# Fitting a minibinder to a Streptomyces alpha/beta hydrolase-fold protein

How does a small protein satisfy a strand's backbone, which needs precisely aligned hydrogen bonds, while also covering the greasy helices next to it? That is the problem posed by this site on an alpha/beta hydrolase-fold protein from Streptomyces.

Target sequence: DGDLAGMKAVLKHPDKFKAAIASGPDFFPDSPLWKGHDKERDENDPKLLAKDLIARKGPDVYIAFQYGTREDPITINGVKNFVAQYGNGPVHTSVKEIPGGKHDAATYVPSMGQGPIQFISEQLSDPIPAF

Starting minibinder, 93 residues: MVIIVLSKNVTRRVLQQLLRLLPNVLRALRGEEPRIRLRPIPPGAMEKVIMRPADGNASLRVESNEDGELDITATNLDIEQDEDGNVTIRRRR

Every structure and every effect on binding here comes from a computed prediction, not a measurement.

At the start, the binder's first strand pairs with the target backbone, Ile4 with target Ile21 and Leu6 with target Lys18 and Ala19. Its first helix lays leucines across the target from Ala105 to Leu124. Each design mutates the current lead, the best binder so far.

1. Problem: What happens with Ser7 to Thr, Leu18 to Tyr and Leu22 to Tyr? Solution: The design ranks far worse, with no reliable placement on the target. Leu18 originally touches target Ile117, and Leu22 target Val109 and Met112. Tyrosines may be too bulky there, though no mutation is isolated.

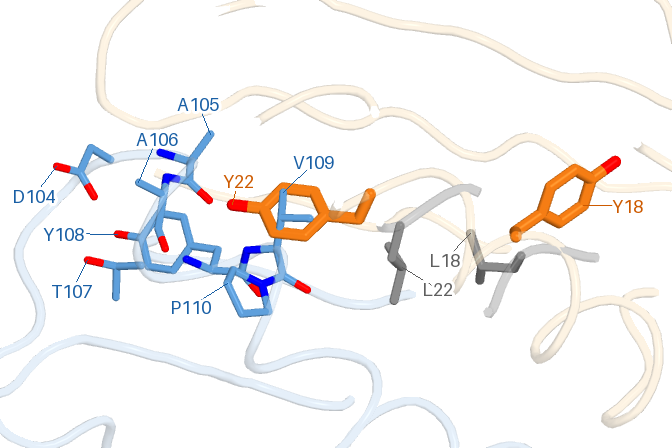
Leu18 and Leu22 to Tyr, overlaid on the earlier pose with target Asp104 through Pro110; old side chains are gray, new ones orange and target residues blue. Throughout, dashed lines are the polar contacts of just the one model drawn; the text counts only contacts that most of the models share.

2. Problem: How do Ile4 to Ser and Leu26 to Phe fare? Solution: Computed binding drops sharply, and the pose becomes uncertain. Serine probably cannot replace isoleucine's nonpolar contact with target Ile21 and Met112, while phenylalanine may crowd leucine's spot against target Ala106 and Pro110.

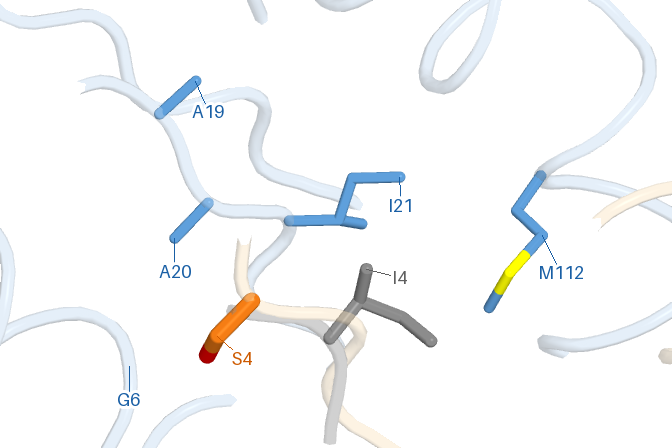
Ile4 to Ser, with target Ile21 and Met112.

3. Problem: What about Arg12 to Ile with Leu22 to Phe? Solution: The pair comes out far behind in the prediction, without a dependable pose. Isoleucine cannot form arginine's salt bridge to target Asp126, and phenylalanine adds bulk beside target Val109 and Met112. Either could be responsible.

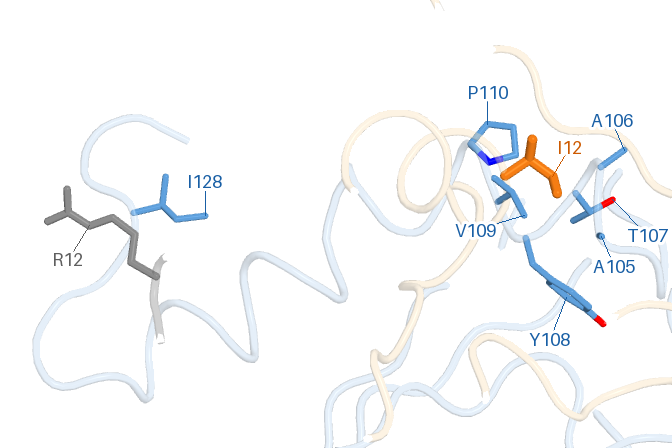
Arg12 to Ile, overlaid on the earlier pose with target Ile128 and Ala105 through Pro110.

4. Problem: What follows from Leu6 to Val, Val10 to Leu and Ala54 to Gln? Solution: They are predicted to be strongly deleterious, leaving the docking unresolved. The loop residues Val10 and Ala54 have little or no target contact, so suspicion falls on shortening Leu6, which reaches target Ala19 and Ile120.

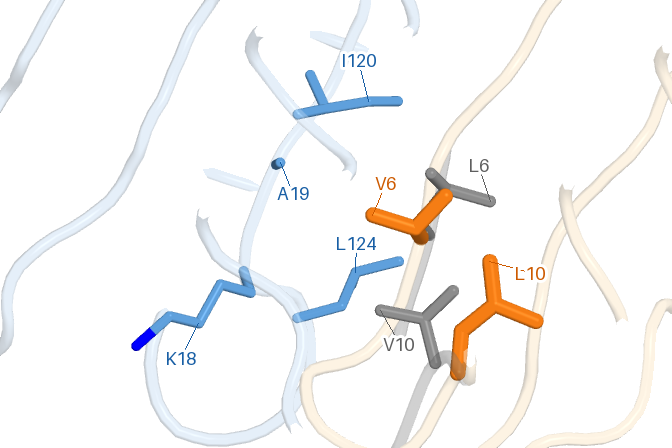
Leu6 to Val and Val10 to Leu, with target Lys18, Ala19, Ile120 and Leu124.

5. Problem: How do Ile4 to Leu, Leu26 to Phe and Arg52 to Leu combine? Solution: This design ranks far worse and has no trustworthy pose. Leucine keeps position 4 greasy, but its different branching may fit target Ile21 and Met112 poorly. The other mutations could also contribute.

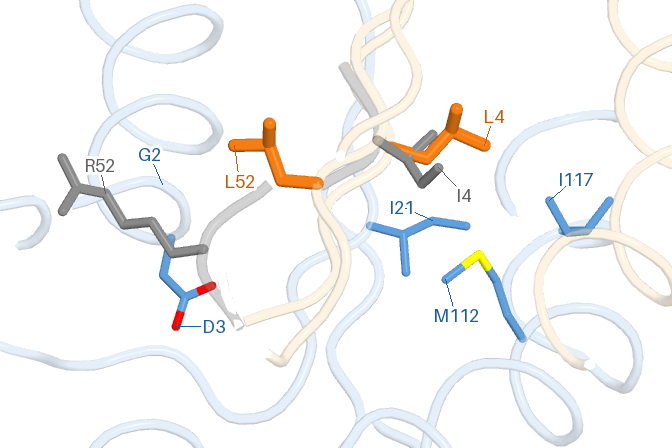
Ile4 and Arg52 to Leu, with target Asp3, Ile21, Met112 and Ile117.

6. Problem: What does Pro53 to Ala do alone? Solution: Computed binding goes down, and the binder's placement becomes unclear. Pro53, in the third strand, has no consistent target partner, so contacts do not explain this.

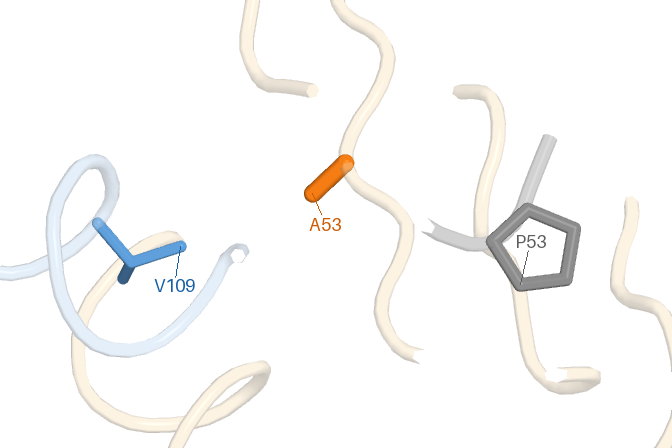
Pro53 to Ala, overlaid on the earlier pose with target Val109.

7. Problem: And Arg52 to Phe with Ala54 to Met? Solution: The design falls far behind in the prediction, with no settled pose. Neither original residue steadily touches the target, leaving no clear reason why these greasier replacements fare badly.

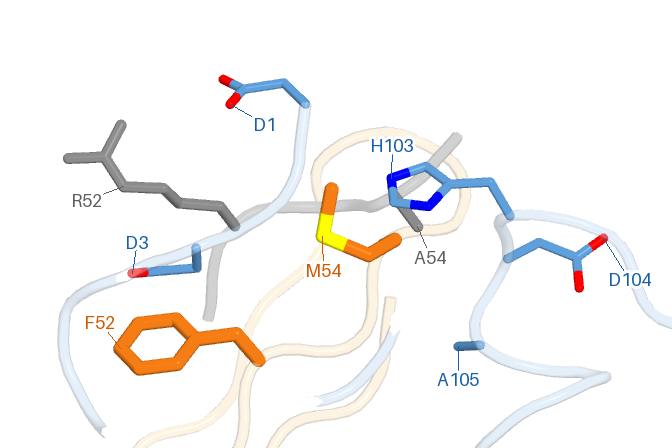
Arg52 to Phe and Ala54 to Met, overlaid on the earlier pose with target His103, Asp104 and Ala105.

8. Problem: What does Ser7 to Thr do by itself? Solution: It is predicted to be about neutral and is not kept. Serine grazes target Lys16, Phe17 and Lys18, while threonine, with its extra methyl, rests against Phe17. This points to one or both tyrosines as the trouble in design 1.

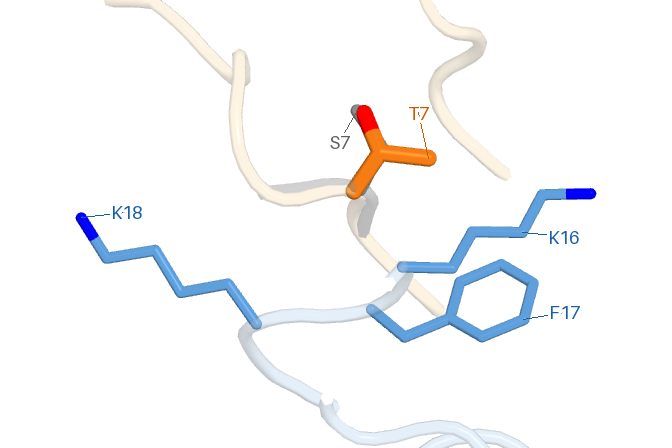
Ser7 to Thr, with target Lys16, Phe17 and Lys18.

9. Problem: How do Ile3 to Tyr, Leu6 to Ala and Arg12 to Phe fare? Solution: Computed binding falls steeply, and no credible pose emerges. Ile3 only brushes target Gly6. Likelier causes are the lost reach toward target Ile120 at position 6 and the lost charge opposite target Asp126 at position 12.

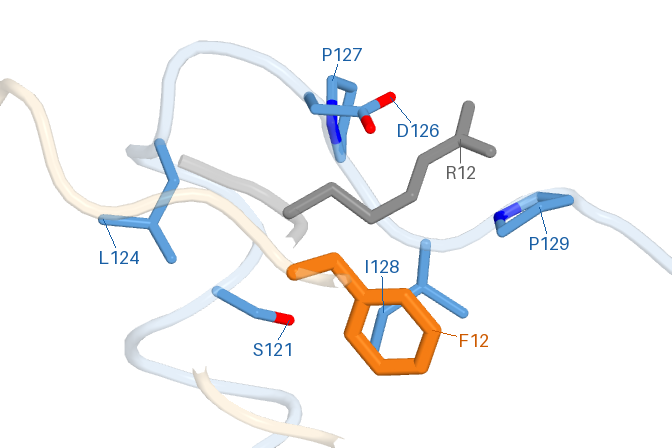
Arg12 to Phe, with target Asp126, Pro127 and Ile128.

10. Problem: What comes of Val2 to Leu and Leu15 to Ile? Solution: The pair ranks far worse and cannot be placed reliably. Val2 normally meets target Val109 and Met112, while Leu15 nestles among target Ile117, Ile120, Ser121 and Leu124. Both replacements are hydrophobic, suggesting that shape matters too.

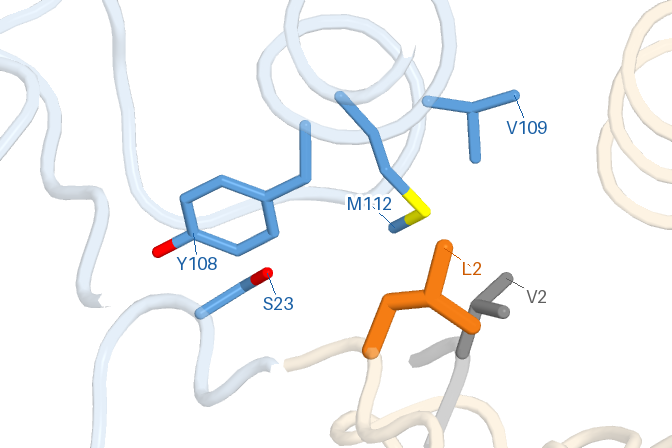
Val2 to Leu, with target Tyr108, Val109 and Met112.

11. Problem: What about Leu6 to Ile with Leu15 to Ala? Solution: Together they are predicted to be very deleterious, with the pose in doubt. Both leucines touch target Ile120, so rebranching one and trimming the other may leave a gap.

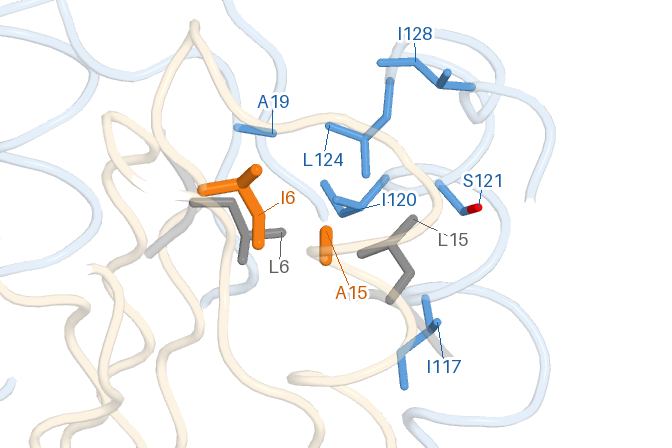
Leu6 to Ile and Leu15 to Ala, with target Ala19, Ile117 and Ile120.

12. Problem: How do Leu6 to Asp, Leu15 to Phe and Ala54 to Gln combine? Solution: They come out far behind in the prediction, with no convincing arrangement. Burying a charge against target Ala19 and Ile120 is probably costly, and phenylalanine may overfill Leu15's niche.

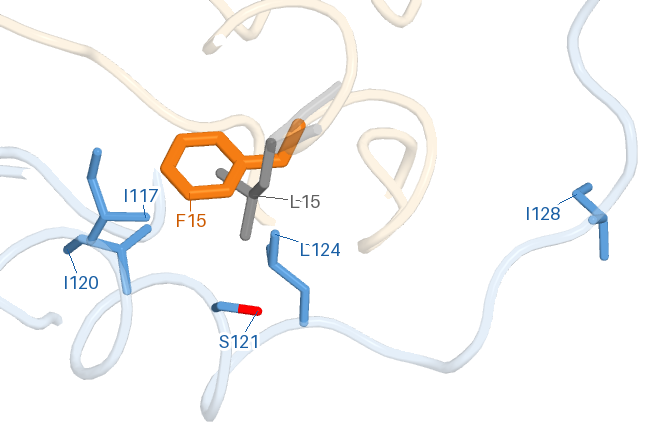
Leu15 to Phe, with target Ile117, Ile120 and Leu124.

13. Problem: What happens with Leu6 to Ala and Leu26 to Pro? Solution: Computed binding plunges, and the interface is undefined. Alanine offers target Ile120 less surface, while proline, lacking a backbone NH, may distort the binder helix opposite target Ala106 and Pro110.

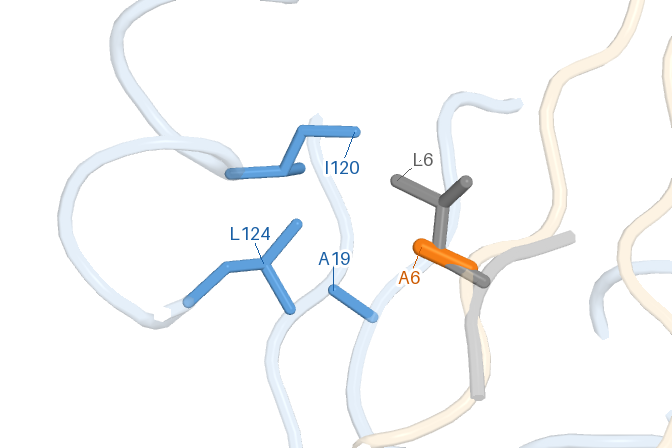
Leu6 to Ala, with target Ala19, Ile120 and Leu124.

14. Problem: What do Ile4 to Val and Thr11 to Gln do? Solution: The design ranks far worse, its pose uncertain. Loop residue Thr11 only skims target Leu124, so losing a carbon against target Ile21 and Met112 is the likelier, though unproven, cause.

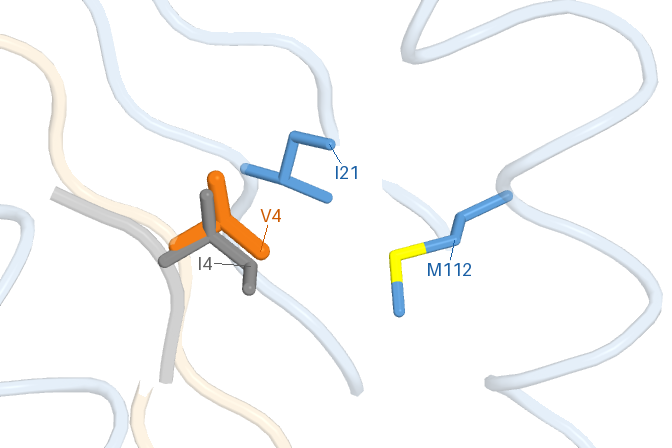
Ile4 to Val, with target Ile21 and Met112.

15. Problem: What does Pro23 to Gln do? Solution: It ranks better and replaces the starting design as the current lead. Proline has no steady target contact, whereas glutamine leans on target Val109. The pose shifts: binder Val2 gains a backbone hydrogen bond with target Ser23 and trades target Val109 for Ala105 and Tyr108. Binder Met1 loses its packing against target Tyr108, as does Ile4 against target Met112. Removing a proline from the helix plausibly lets helix and strand settle differently.

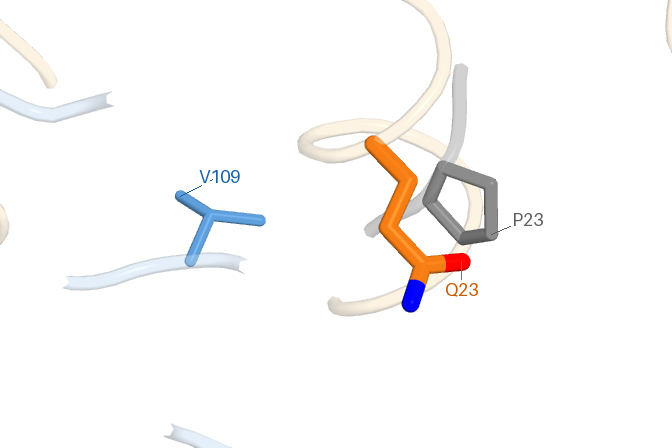
Pro23 to Gln, with target Val109.

16. Problem: How do Lys8 to Gly and Pro53 to Ala fare? Solution: The pair is predicted to be beneficial, and both join the current lead. Lys8 touches target Asp15 and hydrogen bonds to the backbone of target Lys16; glycine merely grazes target Lys18 and Leu124. Position 53 loses faint contact with target Asp104 and Ala105. Among other shifts, binder Ile4 and Leu22 regain target Met112, while Leu6 stops packing against target Ala19. A more flexible loop may help the strand settle, but Ala53, unfavorable in design 6, could also act differently in this pose.

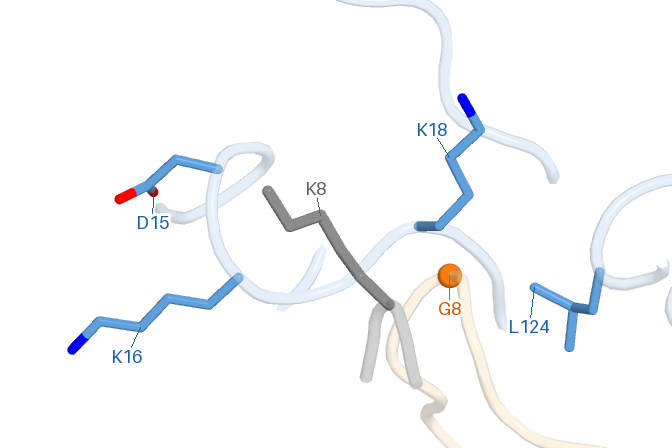
Lys8 to Gly, with target Asp15, Lys16, Lys18 and Leu124.

17. Problem: What does Leu26 to Phe do alone? Solution: Computed binding drops sharply, so leucine stays. The ring keeps target Ala105 but swaps Ala106 for Val109. Binder Leu22 loses target Met112, and binder Asp55 loses its contact with target Asp104 and hydrogen bond to Ala105. The extra bulk seems to displace its neighbors, which may also have hurt designs 2 and 5.

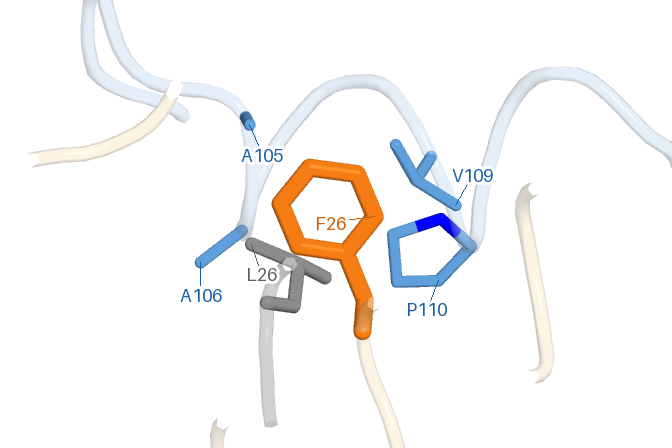
Leu26 to Phe, with target Ala105, Ala106, Val109 and Pro110.

18. Problem: What follows from Met1 to Gln, Arg12 to Lys and Glu47 to Phe? Solution: This design comes out ahead in the prediction and becomes the current lead. Arg12 has by now no steady target contact, whereas lysine lies along target Ser121 and Leu124 through Ile128, hydrogen bonding to the backbone of Ser125 and Asp126. Gln1 replaces methionine's glancing contacts with a hydrogen bond to target Asp26. Position 47 has no consistent partner before or after. The new contacts plausibly explain the gain, but no single mutation can claim it.

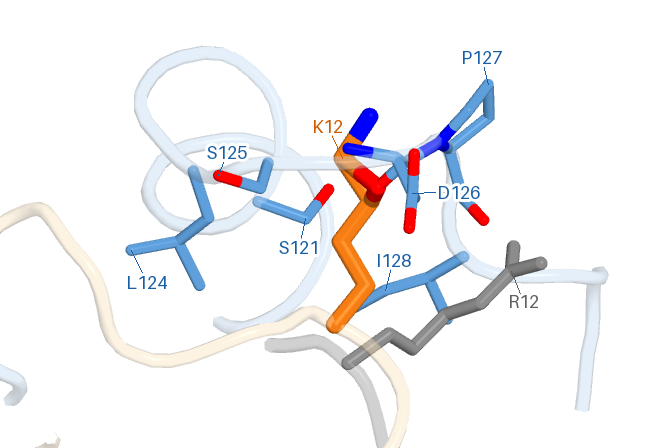
Arg12 to Lys, with target Ser121 and Leu124 through Ile128.

19. Problem: What about Leu15 to His with Ala54 to Glu? Solution: The pair ranks worse and is dropped. Histidine keeps target Ile117 and Ile120 but loses Leu124 and Ile128. Binder Lys12 loses target Leu124 and its hydrogen bond to Asp126, and binder Ile4 stops packing against target Ile21. Position 54 retains its backbone hydrogen bond to target Asp104, so a polar ring in a greasy niche is the likelier cause.

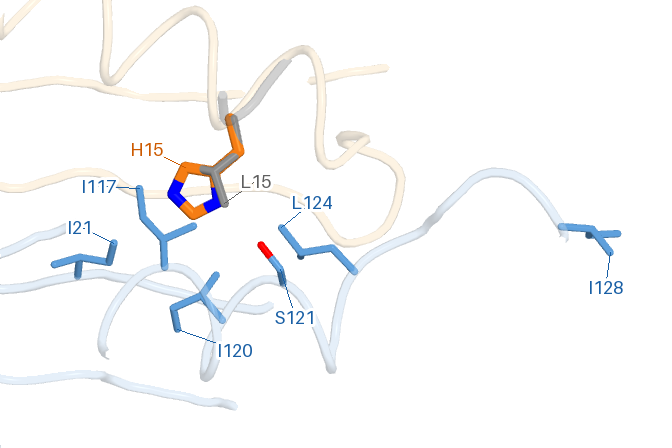
Leu15 to His, with target Ile117, Ile120, Leu124 and Ile128.

The best overall is design 18, which ranks far better than the start and has a confidently predicted interface. It carries Met1 to Gln, Lys8 to Gly, Arg12 to Lys, Pro23 to Gln, Glu47 to Phe and Pro53 to Ala.

Final sequence: QVIIVLSGNVTKRVLQQLLRLLQNVLRALRGEEPRIRLRPIPPGAMFKVIMRAADGNASLRVESNEDGELDITATNLDIEQDEDGNVTIRRRR

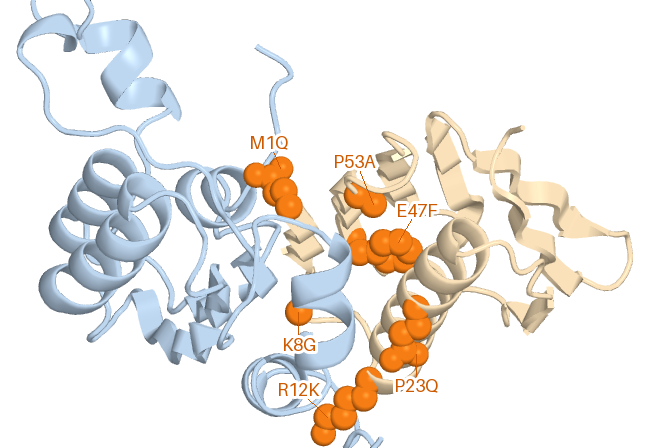
The final complex, with the target pale blue, the binder pale orange and the mutated side chains as orange spheres.

So what does this target want? The predictions favor a binder strand whose positions 2, 4 and 6 pair with the target backbone at Ser23, Ile21, and Lys18 and Ala19. Valine, isoleucine and leucine, respectively, supply the nonpolar packing. Every design that changes them ranks far worse, although each carries other mutations too.

On the binder helix, the predictions favor leucines at 15, 19, 22 and 26, covering the target's hydrophobic surface from Ile128 back to Ala105, and glutamine over proline at 23. At the edges they favor hydrogen bonding, with Gln1 at target Asp26 and Lys12 along the target loop around Asp126. Binder Met46 adds contact with target Lys16 and Phe17, while Met51, Arg52 and Ala54 engage target Asp104 and Ala105.

The clearest thing to avoid is phenylalanine at 26. The combined mutations also argue against aromatic rings at 15, 18 or 22, charge at 6, proline at 26, and shortening or rebranching the central aliphatic side chains. The predictions favor keeping that core intact and adjusting the residues around it.